The target is a bacterial DUF2318 domain-containing protein, possibly a single domain of it. Its site consists mainly of strands and neighbouring loops, and the binder is a nanobody.

Target sequence: MAGCLVLLLGTAHGPRFIKVEGDGIVAIQTRDFKPGSAEFYLYRDRAGAELRFLLARDSGGTLHAAMDACQRCYNYHKGYVTSHGYLVCKFCGNRYKLDAMESGLASCVPVKLPIQVTGQRVKIRSADLEHERGLF

Starting nanobody: QVQLVETGGGLVQPGGSLKLSCAASGSISSFNRMGWYRQAPGKQRELVATMFDDGITYSEDSVKGRFTISRDNAKNTVYLQMNSLKPEDTAVYYCNAFLDDDDGTHYWGQGTQVTVSS

Co-folded model of the target and the binder:
């Protein structure tokens, strides 16, 4: 089994992606989701397209979601990583505070993803994810 | 006009070290960040490390713990200390400075070759 080397290559160039599924609705448990952090997810639609997104909980406890892409850098397929309370674009190096991810150059901010928070869960419509398919 | 001049590249054996330097000159005295990209043959240019104007740094996962970015603000110069070099670090290394103006402007050096081989 050569899985260790392959796994290191997959994780060494970006955040770990949690695979999620849903038919109409993607539901994510947020019980252990710490303030000031972000988690990255992989959604695969019915056509096999892989759509990457993230959830961030800001320092005040509010959850936000964005696609792992922006309008300017999506063609380079790098996405984001978290560092010191920021999302950092792995292609251009721009950073965005988790508390204010929409602050900055409009074309460079992560593309917003609508969510519904119910208790310790986040619900995301598959259609909203699939609307952004062109970013991937 | 902005000029970025890289120095410090070269040939080194695996496990060796190099220190890259990038001096910025011209009409702009400060940038929102300065850092380093690299491009290996047949690969996309990638961000290696950058230092923001508040002193916070970001480094790509494959170089964390081996590469250290630092800056001398008085000289408008950024450095990349590269330790424990591996053959996969072989690339042209480009200095980059970013100014957060209307649409954001990247300034690039001409690049310096780093080759890690026995």
């Amino acid at each position: 089994m050569a899985g260790c080397l392959v796994l290191l290559l997959g994780t060494a160039h970006g955040p770990r992606f949690i695979k999620v599924e849903g038919d109409g609705i993607v539901a994510i448990q947020t019980r252990d989701f710490k303030p000031g952090s972000a988690e990255f997810y992989l959604y695969r639609d019915r056509a096999g397209a892989e759509l990457r997104f993230l959830l961030a909980r800001d320092s005040g406890g509010t959850l936000h979601a964005a696609m792992d892409a922006c309008q300017r850098c999506y063609n380079y397929h790098k996405g984001y990583v978290t560092s010191h309370g920021y999302l950092v674009c792995k292609f251009c190096g721009n950073r965005y505070k988790l508390d204010a991810m929409e602050s900055g150059l409009a074309s460079c901010v992560p593309v917003k993803l609508p969510i519904q928070v119910t208790g310790q869960r986040v619900k995301i419509r598959s259609a909203d994810l699939e609307h952004e398919r062109g970013l991937f | 006009q902005v000029q970025l001049v890289e120095t410090g590249g070269g040939l080194v054996q695996p496990g060796g070290s190099l220190k890259l330097s990038c001096a910025a000159s011209g009409s702009i005295s400060s940038f929102n960040r300065m850092g380093w990209y690299r491009q290996a043959p047949g690969k996309q240019r990638e961000l290696v490390a950058t230092m923001f104007d508040d002193g916070i740094t970001y480094s790509e996962d494959s170089v964390k713990g081996r590469f250290t970015i630092s800056r001398d603000n008085a000289k408008n110069t950024v450095y990349l200390q590269m330790n424990s070099l591996k053959p996969e670090d072989t690339a042209v290394y480009y200095c980059n400075a970013f100014l957060d103006d209307d649409d954001g402007t990247h300034y690039w050096g001409q690049g310096t070759q780093v080759t890690v081989s026995s």

All structures and outcomes here are computed predictions rather than experimental findings. Residues are numbered sequentially along each chain, not by an antibody scheme.

At the start, binder Arg33 in CDR1 and framework Tyr37 hydrogen-bond to the target backbone between Phe91 and Gly93. CDR2 covers target Val81, His84, Val88 and Arg95, while CDR3 reaches target Arg72. Each mutant is made from and compared with the reference, the best design so far, initially the starting nanobody.

The first mutant combines R33L and H106I and is a far poorer predicted binder. It has no reliable pose. Leucine cannot reproduce the hydrogen bonds from binder Arg33 to target Cys92, Gly93 and Asn94, probably a greater loss than the faint contact of CDR3 His106 with target Cys92.

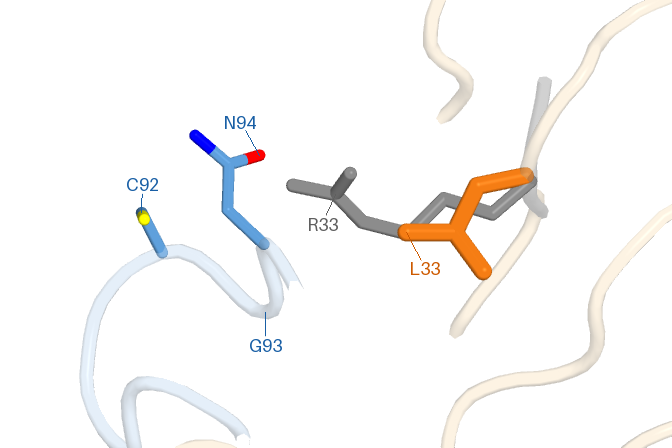
R33L laid onto the reference pose, with the old side chain gray, the new one orange and target Cys92, Gly93 and Asn94 blue. In every panel, a dashed line is a polar contact in that particular model; the text follows the consensus of the predictions, so the two can differ.

With F52Y, Y58S and D100G, the modelled interaction gets weaker. In the reference, binder Phe52 rests on target Arg95, binder Tyr58 covers target Val81 and Val88, and binder Asp100 grazes target Leu105. The mutant's placement is uncertain, but serine may be too small to cover the valines.

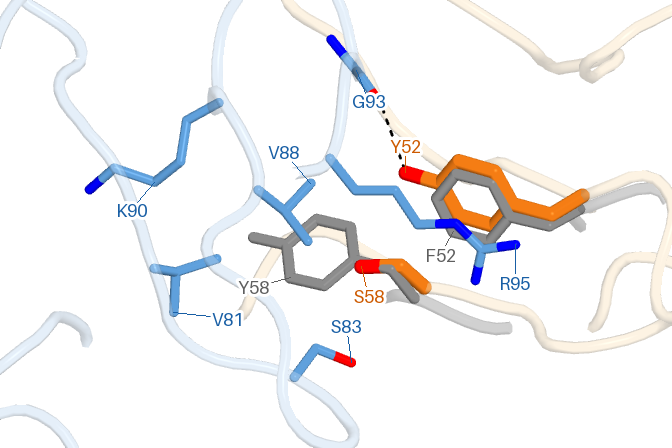
F52Y and Y58S with target Val81, Val88, Gly93 and Arg95.

Pairing R33K with Y58L weakens the modelled interaction greatly. No dependable pose emerges. Lysine keeps the positive charge but lacks arginine's branched set of hydrogen-bond donors, and leucine offers the target valines no broad ring. Either swap could be responsible.

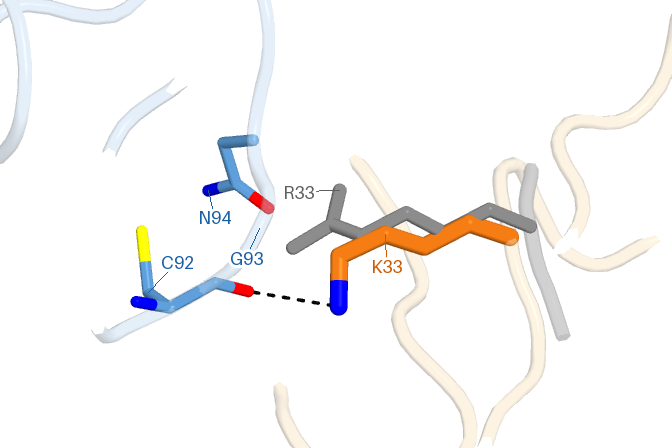
R33K beside target Cys92, Gly93 and Asn94.

The CDR2 swaps I56Y and Y58S give a much poorer predicted binder. Its contacts cannot be assigned. Tyrosine may crowd target His84, against which binder Ile56 sits, adding to the likely cost of removing the ring at binder position 58.

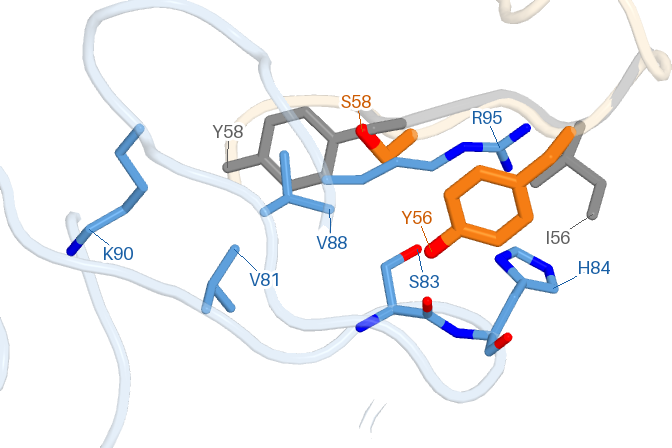
I56Y and Y58S laid onto the reference pose near target Val81, His84 and Val88.

With I56L and D101T, the modelled interaction gets stronger, and this mutant becomes the reference. Binder Leu56 lies against target His84 as isoleucine does. In CDR3, Asp101 only brushes target Leu105, and its threonine replacement has no persistent partner. These contacts do not explain the gain.

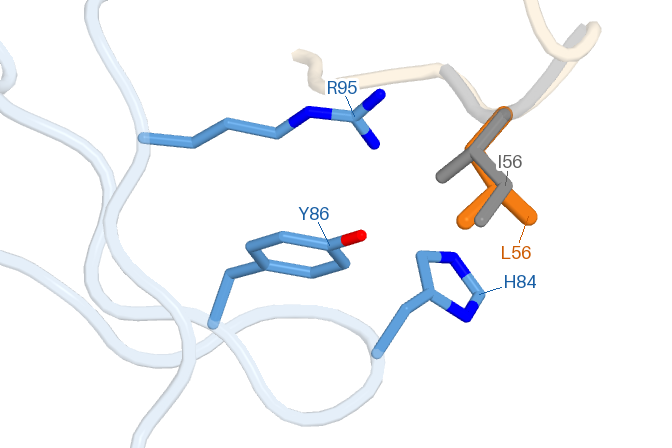
I56L with target His84, Tyr86 and Arg95.

Adding F52Y and D102F yields a better predicted binder, and both swaps carry forward. Binder Tyr52 keeps the ring against target Arg95 and adds a hydrogen bond to the backbone of target Gly93. That bond plausibly helps, although CDR3 Phe102, which like the aspartate only skims target Leu105, may contribute. The earlier loss involving F52Y therefore probably reflects its companion swaps.

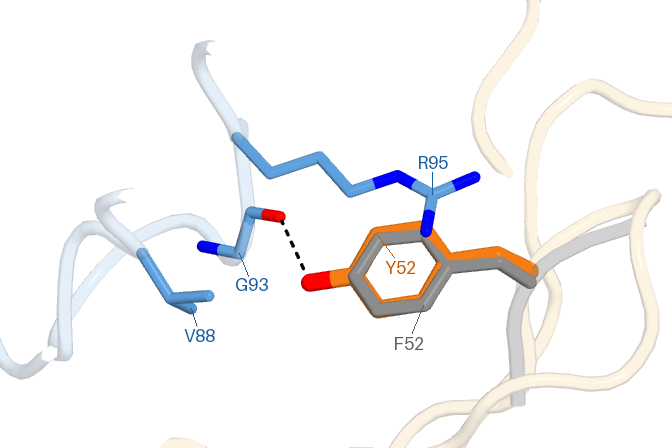
F52Y with target Val88, Gly93 and Arg95.

The mutant carrying L56V, Y58L and D100Y is a poorer predicted binder. Binder Val56 still meets target His84, and binder Tyr100 now rests on target Leu105, but binder Leu58 hardly reaches target Val81 and Val88. In the framework, Tyr37 gains contact with target Phe91, and Gln44 shifts its hydrogen bond from the backbone of target Tyr76 to that of Asn75. Uncovering the valines seems to outweigh the gains.

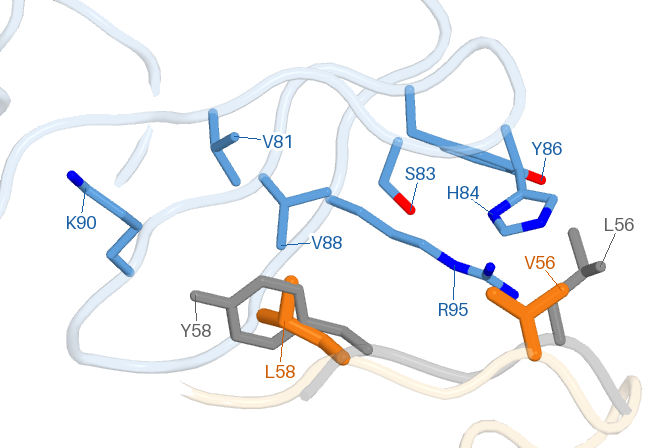
Y58L and L56V near target Val81, His84 and Val88.

Together, Y52Q, L56H and D100V make the modelled interaction far weaker. The nanobody has no well-defined position. Glutamine removes the ring lying on target Arg95, and histidine puts a more polar group against target His84. Both seem likelier causes than the swap at binder Asp100, which has little target contact.

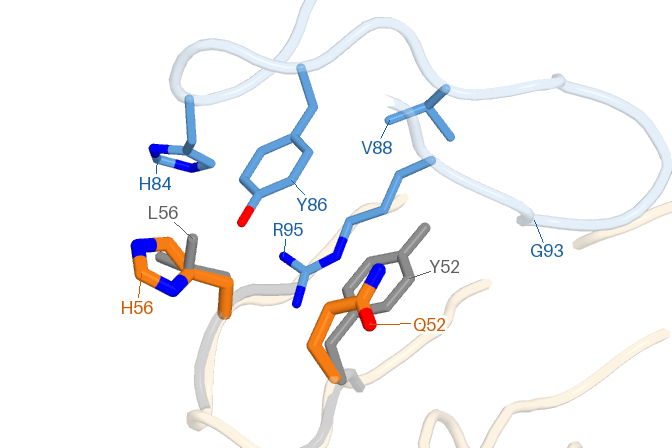
Y52Q and L56H laid onto the reference pose by target His84, Gly93 and Arg95.

Predicted binding weakens with R33F and Y52F. Binder Phe33 still lies on target Gly93 and Asn94, and binder Phe52 on target Arg95, but the hydrogen bonds from these positions to target Cys92, Gly93 and Asn94 disappear. Other contacts shift: binder Phe98 and His106 settle against target Asn94 and Cys92 respectively, while binder Leu56 leaves target His84. Packing apparently does not replace the polar bonds.

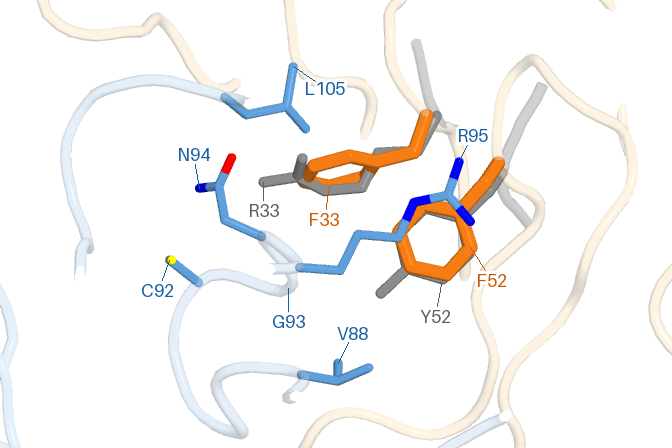
R33F and Y52F with target Cys92, Gly93, Asn94 and Arg95.

R33E with F102L produces a far poorer predicted binder. Its pose is unresolved. Glutamate reverses the charge at binder position 33 and cannot donate hydrogen bonds to backbone carbonyls, which probably matters more than changing the lightly engaged binder Phe102.

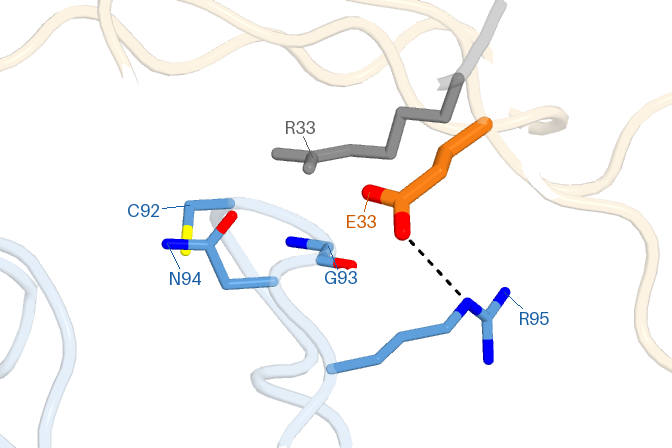
R33E beside target Cys92, Gly93, Asn94 and Arg95.

Under the CDR2 swaps D54E, T57A and Y58V, the modelled interaction weakens sharply. No trustworthy contacts remain to compare. The longer glutamate may misalign the salt bridge to target Arg95, and valine may fall short of target Val81 and Val88. Binder Thr57 only grazes target Ser83 and His84, making it a less obvious cause.

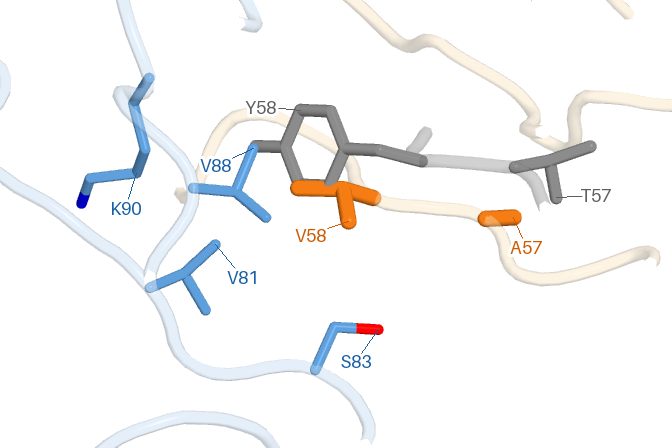
Y58V and T57A with target Val81, Ser83, Val88 and Lys90.

The combination of L56I, F98V and D103E is a far better predicted binder and becomes the reference. Whereas binder Asp103 scarcely reaches target Arg72, the longer Glu103 forms a salt bridge with it, and its backbone hydrogen-bonds to target Ser107. Binder Phe102 now rests on target Ala106, their backbones hydrogen-bonded, and binder Asn32 meets target Leu105.

Binder Ile56 keeps the contact with target His84, binder position 98 trades a faint touch on target Asn94 for one on Leu105, and framework Glu46 loses its salt bridge to target Lys78. A better-seated CDR3 is the likely explanation, although no swap is tested alone.

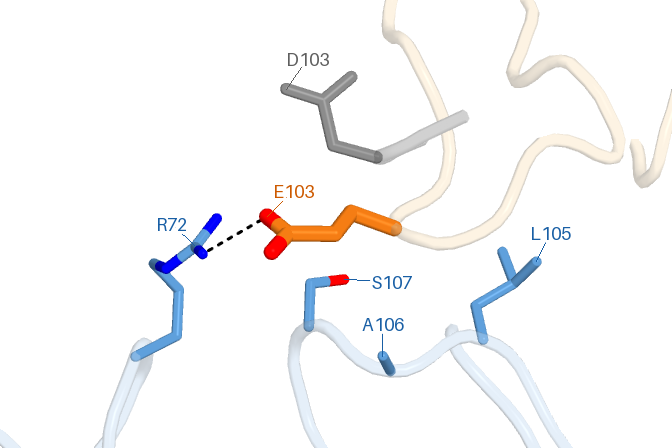
D103E with target Arg72, Leu105, Ala106 and Ser107.

Introducing Y52M and T57I leaves the modelled interaction much weaker. The binding geometry is uncertain. Methionine has neither the ring that covers target Arg95 nor the hydroxyl that can bond to target Gly93, and isoleucine may add unwelcome bulk near target Ser83 and His84.

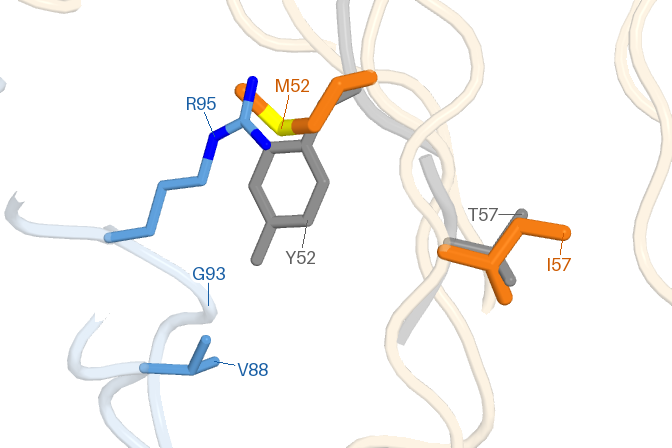
Y52M and T57I laid onto the reference pose near target Val88, Gly93 and Arg95.

The mutant with D54P and G104P is a much poorer predicted binder. It cannot be placed reliably. Proline removes the charge that pairs binder Asp54 with target Arg95. Binder Gly104 only brushes target Leu105, but restricting its backbone could displace the neighbouring Glu103.

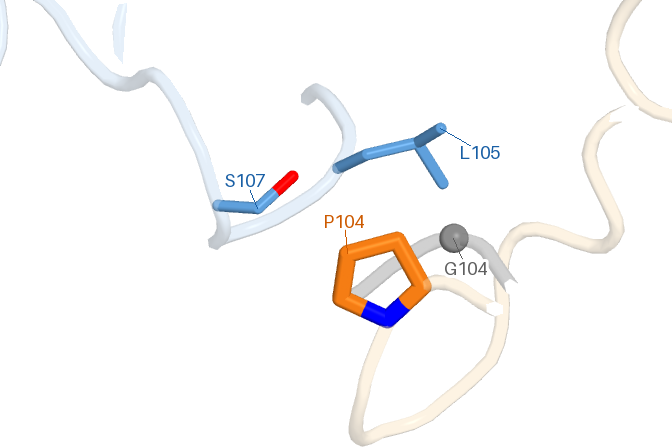
G104P laid onto the reference pose beside target Leu105 and Ser107.

With Y52W and G104K, predicted binding falls steeply. No convincing pose is found. Tryptophan is aromatic but may be too large for the space by target Gly93 and Arg95. Lysine adds bulk and positive charge beside the CDR3 salt bridge to target Arg72, so either swap could interfere.

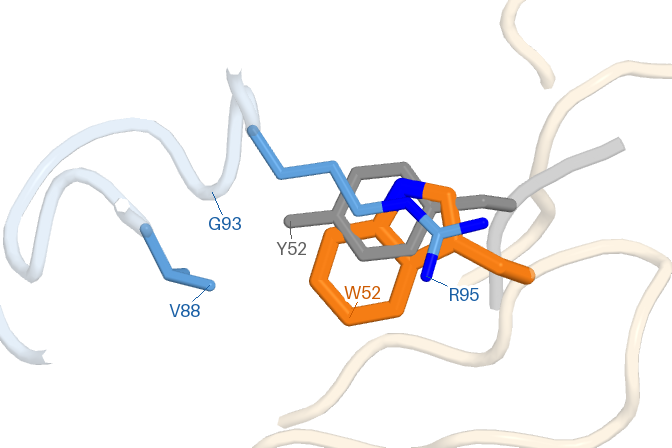
Y52W with target Val88, Gly93 and Arg95.

Combining R33P and I56L makes the modelled interaction far weaker. The mutant has no settled pose. Leucine fits against target His84 in earlier references, so suspicion falls on proline, which cannot make the bonds from binder Arg33 to target Cys92 and Asn94 and may distort CDR1.

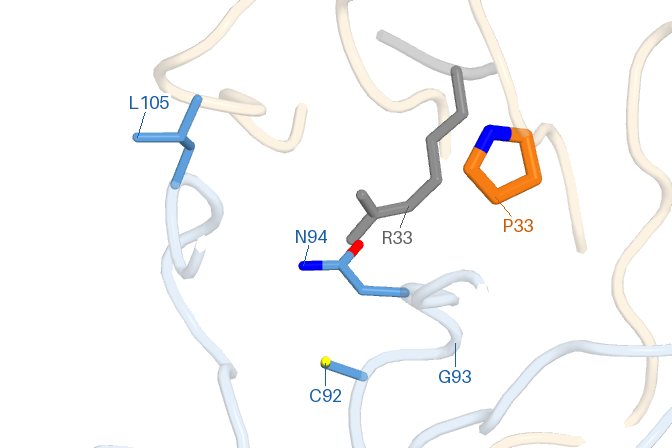
R33P with target Cys92, Gly93, Asn94 and Leu105.

The best design overall is the reference established by L56I, F98V and D103E. It differs from the start by F52Y, F98V, D101T, D102F and D103E, with position 56 back at isoleucine. It is a far better predicted binder than the starting nanobody, and its interface is modelled with confidence.

Final nanobody: QVQLVETGGGLVQPGGSLKLSCAASGSISSFNRMGWYRQAPGKQRELVATMYDDGITYSEDSVKGRFTISRDNAKNTVYLQMNSLKPEDTAVYYCNAVLDTFEGTHYWGQGTQVTVSS

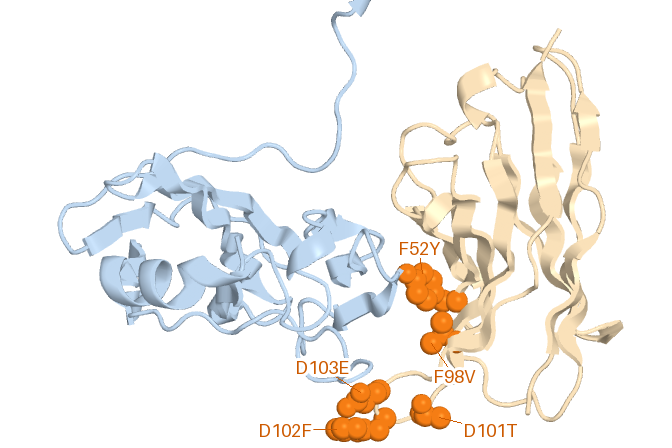
The whole final complex, with the target pale blue, the binder pale orange and side chains that differ from the start as orange spheres.

The predictions favor a binder that hydrogen-bonds to the target stretch from Phe91 to Asn94, using arginine at position 33, tyrosine at framework position 37 and tyrosine at 52, whose ring also covers target Arg95. Around this centre, they favor acidic partners for the target arginines: binder Asp53 and Asp54 for Arg95, and the longer binder Glu103 for Arg72. Packing comes from binder Tyr58 over target Val81 and Val88, isoleucine or leucine at binder position 56 against target His84, and binder Phe102 on target Ala106, where CDR3 also bonds through its backbone.

Because every mutant carries several swaps, the cautions for individual binder positions are inferences. The predictions argue against replacing Arg33, even with lysine, shrinking Tyr58, altering Asp54, placing a non-aromatic or oversized residue at 52, or exchanging Gly104 for proline or lysine.